The target is a PhoU domain-containing protein from Archaea.

Target sequence: MVPPIRTNLDSRMNTLRSAISEFFVSIISSYNLAVNGIKSFNEESLKEIYKLRKSAQKQAEHLSQDLLLVLTLNQPLLQDLRIIASYLRGVDVIERLARHARDIADAQALWHDIEDTDTPLLSELTSLGHETVALIEIMCDCLVEQKRVPEELLKEKWTSISELFTNISTEILEVQGQSIGGREGRILLNTMAKRFERSSYNLMRLADLWHYALENEWIHLESVA

Starting minibinder: MSKRAQRKFARDLYKALKAKDREEVDRLNRILRKVYEKLAKKYGEYMMPNFEAIKEIIYGLLN

Predicted structure:
């Protein structure tokens, strides 16, 4: 007979999976608002990003406590143990993403006040944002549906993100005059680009850990570029 | 351990890890080991998870 301490593990893992799904959905919503705000400032969107940032802190705290409870007191074995470890890292990553979205929202509020800021860099930044959202969606599907990471797709996305970020960073340094709001505009554009790049890097590291959880091997996806 | 005590243990462990308080994590780990030993005596060691693997995950969160 299975010890009583394990009889609830499947039920608790299902509850955790649902909670993680809800957490991913909230951050995807936050990032879609942040991406849309690059070209189209919307004060209500920024308020929602700030609200989601505050709720993400509470969600991460509660979910991390539940994961630690299961890890220590429900006696998970083998793959379940690695899955819980990945979920603990995933919760930390999602909370960090919420802080990045808040930083992007802050930059957009300041960017909105700068005159003569219609630059082709905004289209490149929007593309970088879209690629970042795509990574969040892929990782959500992987962790929630317990699917293998799509290695080639992730490598392609990471390469595209790295190239977009490098191109944006280079162009920021080379643009003359006040066409992007001078020094302040350059700082704000770079802040947004860097936050998307950092978000994507952390998601790639999460993908490596998830691959390890399912396949018991490491592939180092972030080092392909 | 009661459900109330389990929730308190998980909350205390979370707070200790967040604060990087190794001394408190060490204290909580000693409590966890006693729980493990009691359960291992009741059900047999072969029915128990790898305690060292759980410990590795917990201490990995300090780094």

All structures and effects on binding described here were computed by a model, and none was measured.

The first variant, Y14V/L39D, was predicted to bind worse than the starting design. In the binder's first helix, Y14 had spread across the target's E61, S64, Q65 and L68, whereas valine reached only S64 and Q65. In the second helix, L39 had rested against target I5, and aspartate traded that for a hydrogen bond to target Q75. Binder L17 also lost touch with target L68. Reduced hydrophobic coverage may explain the result, though the two mutations cannot be separated.

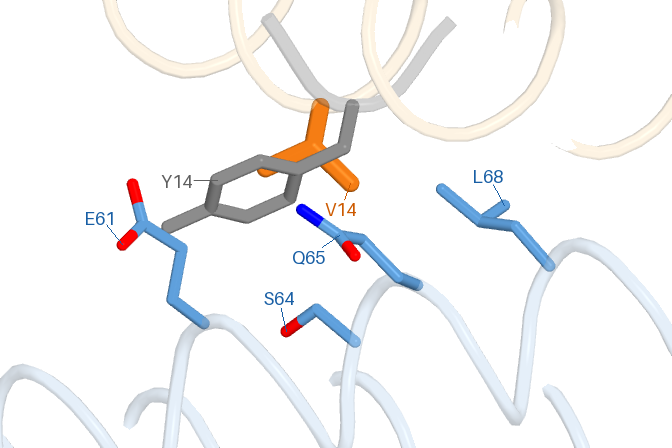
Y14V beside target E61, S64, Q65 and L68, with the old side chain in gray, the new one in orange and target residues in blue. In every panel, a dashed line is a polar contact in that particular model; the text counts only contacts that most of the models share.

R7M/L13Y underperformed the start by a wide margin in silico, and the model could not place it reliably on the target. Both positions lie in the first helix, where R7 had only grazed target L69 but L13 had sat against target L68. A bulky tyrosine may not fit where leucine did, although R7M could also have contributed.

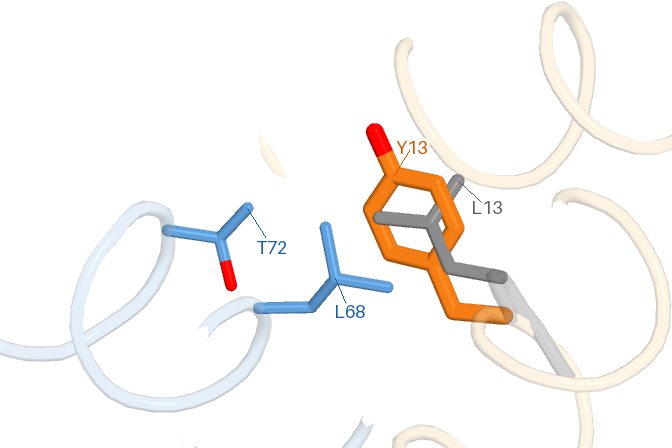
L13Y near target L68 and T72, with the variant overlaid on the earlier design's pose.

R11Q/L13Q was predicted to bind much more weakly, with no dependable binding mode. It changed the binder arginine that had touched target Q65 and put a polar amide in place of the leucine facing target L68. Glutamine is near leucine in size, so lost hydrophobicity is a plausible cause, with the role of R11Q unresolved.

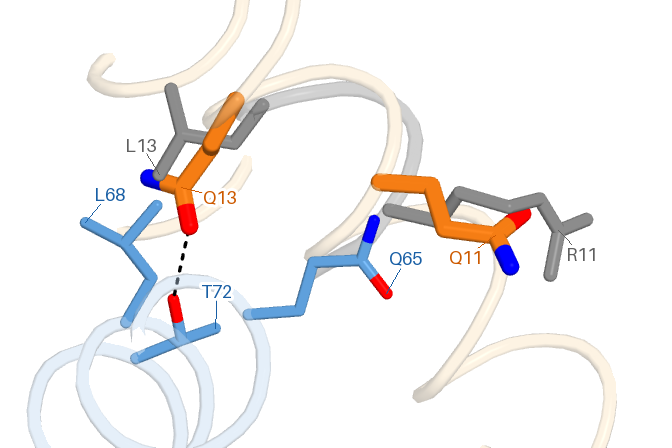
L13Q and R11Q with target Q65, L68 and T72.

In the third helix, I57V/I58Q was predicted to be harmless but no improvement, so the starting design stayed in place. Valine kept the contacts of I57 with target L71, L81 and A85, and position 58 remained at the fringe of target L71 and T72. Elsewhere, binder Y36 gained a hydrogen bond to the backbone of target T72, while binder L39 and Y43 let go of the target's N-terminal loop. A slightly smaller hydrophobic residue appeared sufficient at 57.

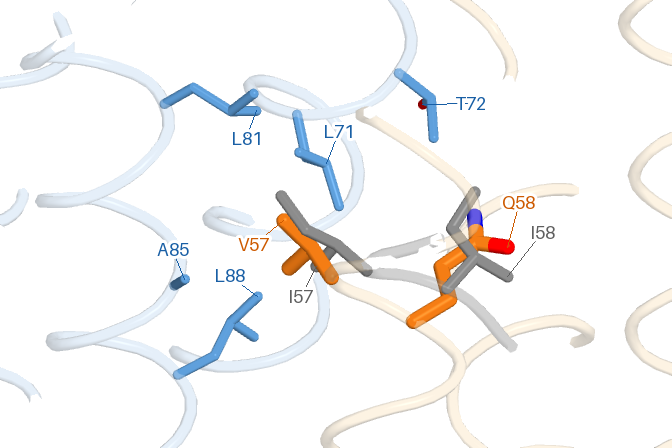
I57V and I58Q with target L71, T72, L81, A85 and L88.

L17Q was predicted to be very harmful and left the binder's position uncertain. L17 lies one helical turn beyond L13 and had leaned on the same target residue, L68. As a single mutation, this gave more direct evidence that the surface around L68 favors a nonpolar partner.

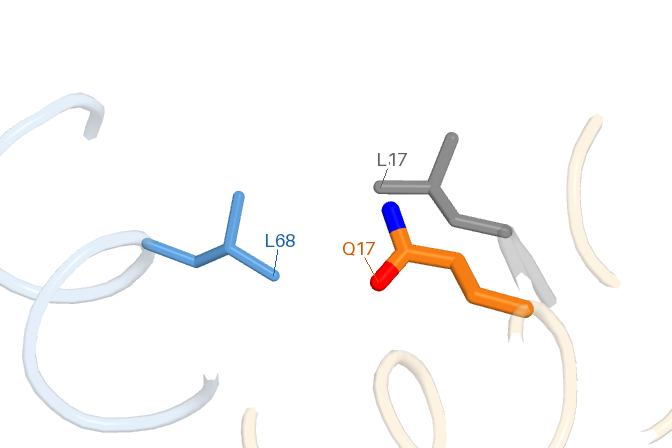
L17Q near target L68, with the variant superimposed on the earlier design's pose.

Q6S/L32K was predicted to bind far worse, and no convincing complex emerged. Q6, in the first helix, had lain against target L73, and L32, in the second, against target T72. Serine has less reach than glutamine, and lysine brings a charge that is costly to bury, so either could have been responsible.

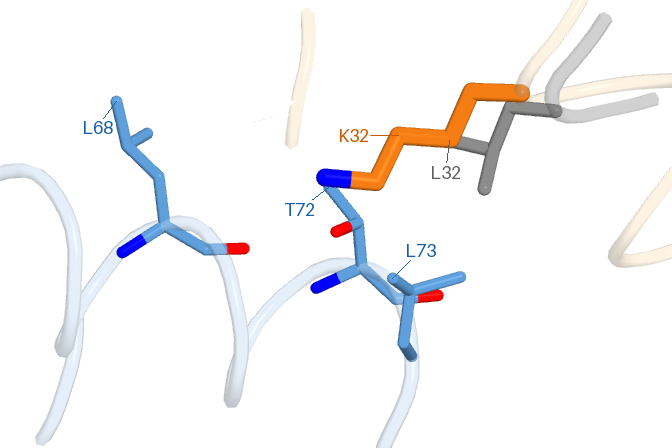
L32K near target L68, T72 and L73, with the variant placed on the earlier design's pose.

Y14L underperformed the starting design in silico. Leucine still touched target E61, S64, Q65 and L68, and the only contact lost was a distant one, between binder L39 and target I5. The contacts therefore explain little, though tyrosine's broad ring may cover this partly polar patch more fully.

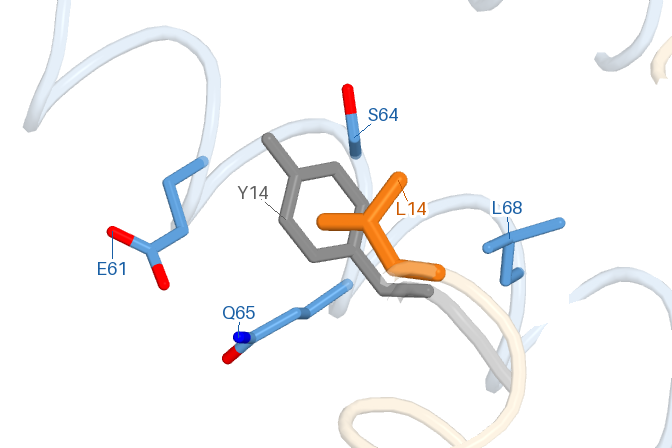
Y14L with target E61, S64, Q65 and L68.

For A10R/L32K, the prediction was much weaker binding, without a trustworthy pose. The small A10 of the first helix had been tucked against target L69, and L32 against target T72, so both mutations put long, charged side chains into nonpolar contacts. L32K was common to this variant and Q6S/L32K, which casts suspicion on it, but it was never tested alone.

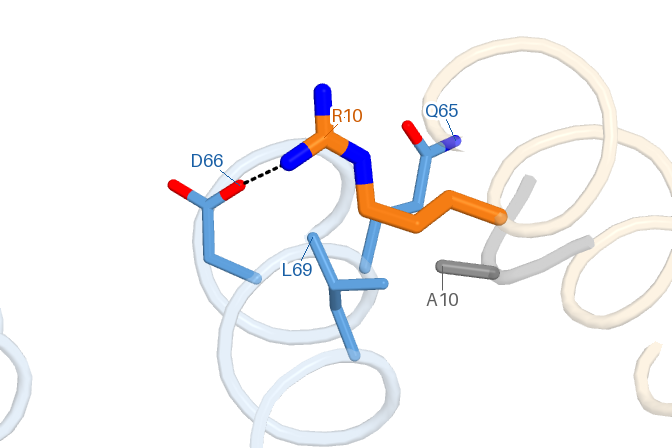
A10R with target Q65, D66 and L69.

L13P was predicted to be severely harmful, and the model found no clear way to dock it. Proline removes the leucine that met target L68 and also tends to break a helix. With tyrosine, glutamine and proline all appearing in much poorer variants, position 13 seemed to need a helix-friendly aliphatic residue.

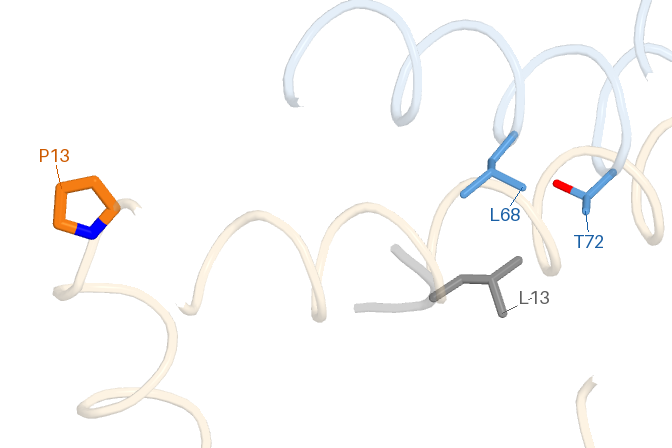
L13P near target L68 and T72, with the variant overlaid on the earlier design's pose.

L17H greatly underperformed in silico, its placement on the target left unresolved. Histidine, like glutamine before it, offered polar atoms where leucine had met target L68. Two differently shaped polar residues giving the same result suggested that hydrophobicity matters here.

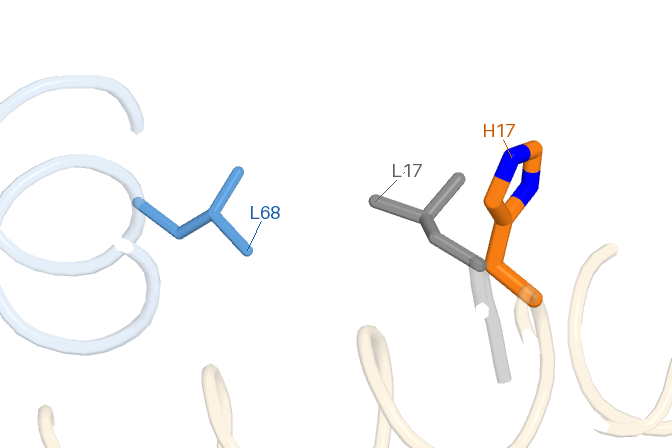
L17H near target L68, with the variant set onto the earlier design's pose.

R7M/Y14H was predicted to bind more weakly than the start. Methionine merely brushed target L69, as arginine had, and histidine kept tyrosine's contacts with target E61, S64, Q65 and L68. Binder G60 gained a backbone hydrogen bond to target R89, while binder L39 lost target I5. Every smaller replacement for Y14 had now come with a drop, consistent with a preference for the large ring. R7M also proved compatible with a defined pose, making L13Y the likelier problem in R7M/L13Y.

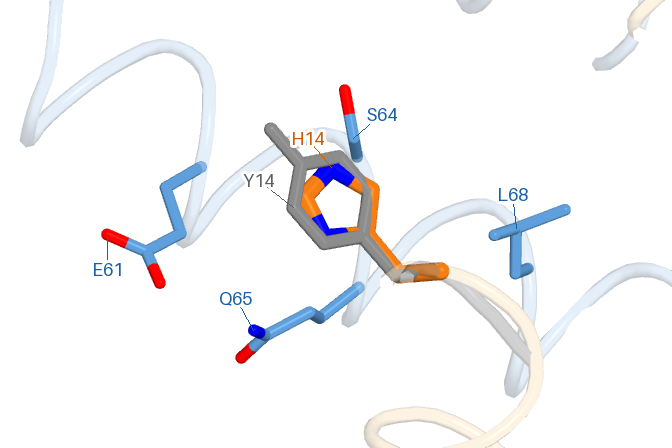
Y14H with target E61, S64, Q65 and L68.

F9V was predicted to be harmful. In the first helix, F9 had reached target T72, but valine made no lasting contact with the target. It was probably too short to span the gap, and a new contact between binder M48 and target Q75 did not make up for it.

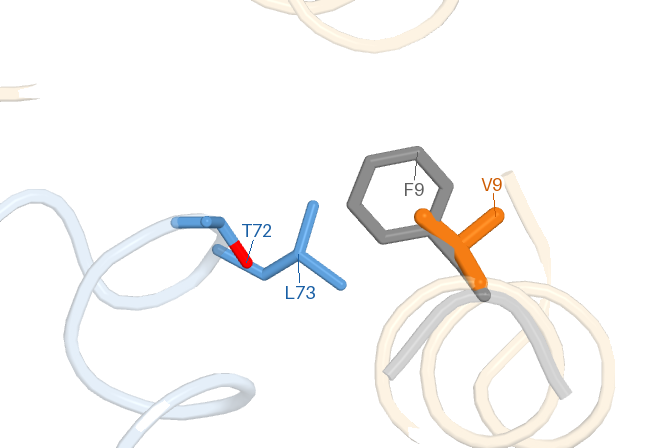
F9V with target T72 and L73.

A10V/R11K outperformed the start in silico and became the best design so far, carrying both mutations forward. Alanine had touched only target L69, while valine met L68 as well. Lysine at 11 only skimmed target Q65, where arginine had made firmer contact. A little more hydrophobic bulk against the two leucines is the natural explanation, although neither mutation was tested separately.

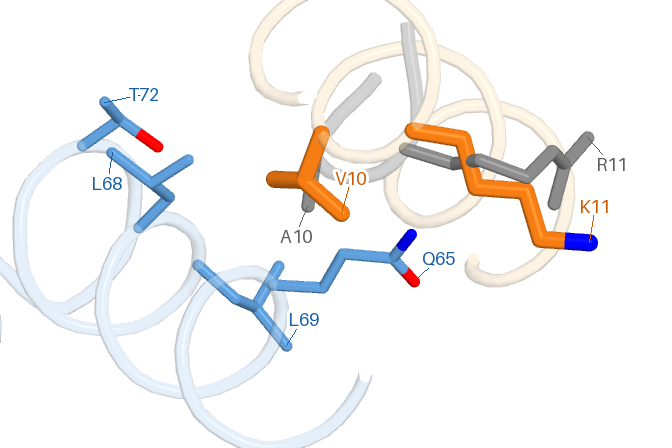
A10V and R11K with target Q65, L68, L69 and T72.

Added to that design, P49R was predicted to bind much more tightly and was kept. P49, early in the third helix, had touched target Q75 and L77, yet arginine had no consistent target contact, so the contacts do not explain the gain. Removing proline may have let the helix take a more suitable shape, but that is conjecture.

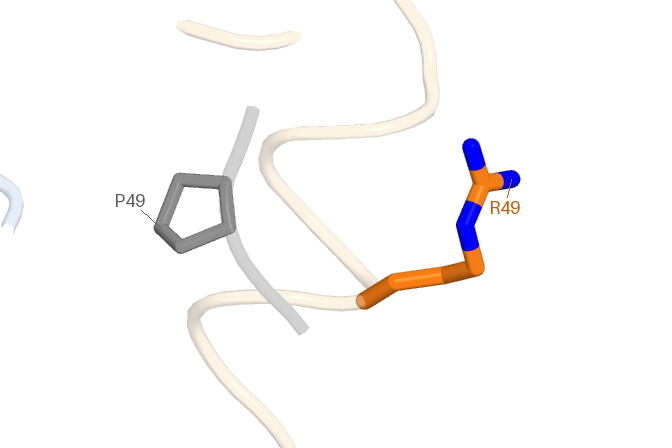
P49R, with the old binder overlaid on the new pose and no target residue near enough to draw.

M47A was predicted to bind about as well as the best design so far and was not adopted. Methionine, at the start of the third helix, had touched target Q75, and alanine gave up that contact. It apparently contributed little in this design.

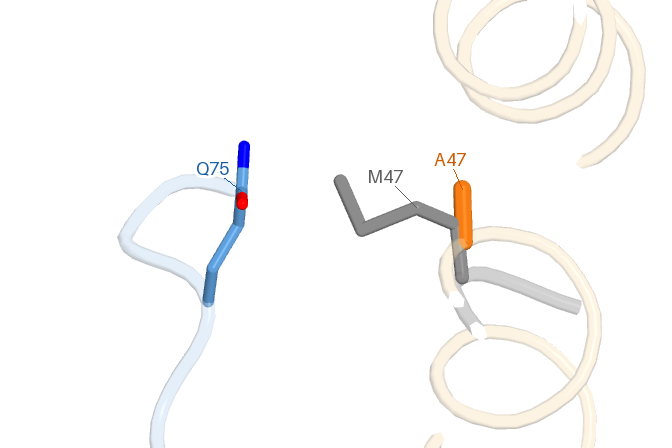
M47A with target Q75.

N29L was predicted to be neutral and was also left behind. Neither asparagine nor leucine at this second-helix position engaged the target steadily, although binder M47 picked up target P3. Extra hydrophobicity presumably had nothing on the target to act on here.

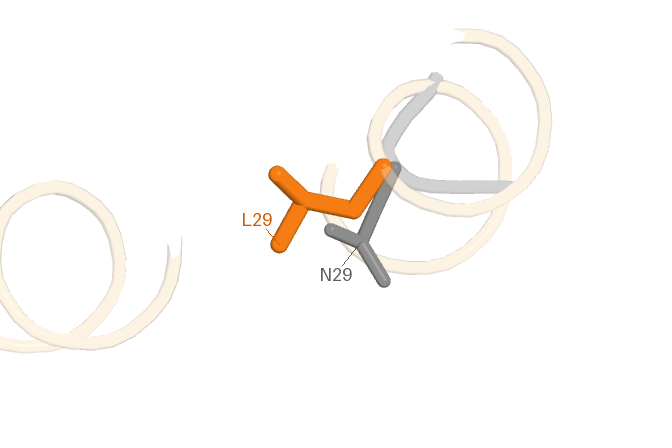
N29L, with no target residue close enough to be shown.

V10Y was predicted to bind far worse than the best design so far. Valine had been nestled among target Q65, L68 and L69. Tyrosine kept the leucines, lost Q65 and stretched to target T72 and L73, even forming a hydrogen bond to T72, while binder F9 lost its own contact with T72. The large ring seems to have crowded out its neighbor, a reminder that new contacts need not mean a better fit.

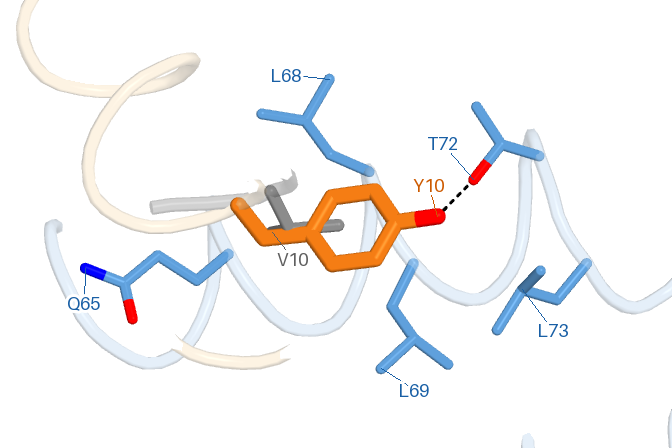
V10Y with target Q65, L68, L69, T72 and L73.

N50L was predicted to be helpful and was retained. In the third helix, asparagine had hardly reached target L77, whereas leucine settled against target Q75, L78 and L81. Binder M1 and F9 also gained contact with target L73, and binder Y36 with target Q75. Unlike position 29, this site faces target leucines, which probably gave the new side chain a hydrophobic surface to bury itself against.

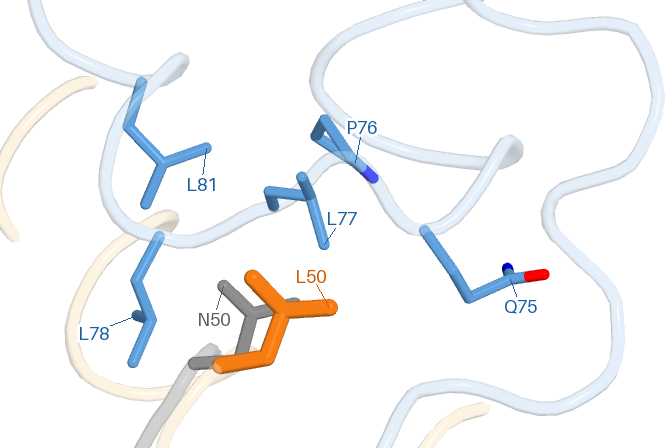
N50L with target Q75, P76, L77, L78 and L81.

The best design overall was A10V/R11K/P49R/N50L, which had a confidently modelled interface and was predicted to bind far better than the start.

Final minibinder: MSKRAQRKFVKDLYKALKAKDREEVDRLNRILRKVYEKLAKKYGEYMMRLFEAIKEIIYGLLN

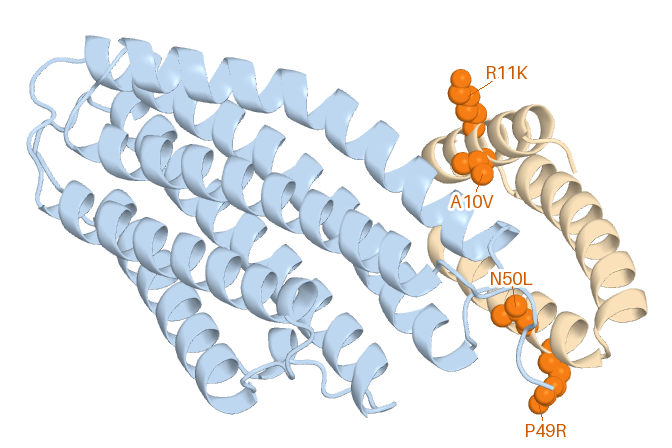
The final complex, with the target in pale blue, the binder in pale orange and side chains that differ from the start as orange spheres.

Against this target, the predictions favor well-fitted hydrophobic coverage of two neighboring surfaces. The first, around target L68, L69, T72 and L73, is met mainly by the binder's first helix. It suits leucines at 13 and 17, a compact residue such as valine at 10, and large aromatics at 9 and 14, with L32 supporting from the second helix. The second, around target L71, L78, L81 and A85, suits aliphatic residues on the third helix: leucine at 50, isoleucine at 54, and isoleucine or valine at 57. Arginine is favored over proline at 49, though it has no steady contact. Binder K18 formed a salt bridge with target E95 in the final model, but its value was not tested.

The predictions argue against polar residues facing target L68, proline at 13, tyrosine at 10 and smaller side chains at 9 or 14, and less certainly against lysine at 32. Added hydrophobicity was favored where it met a nonpolar part of the target and had room to fit.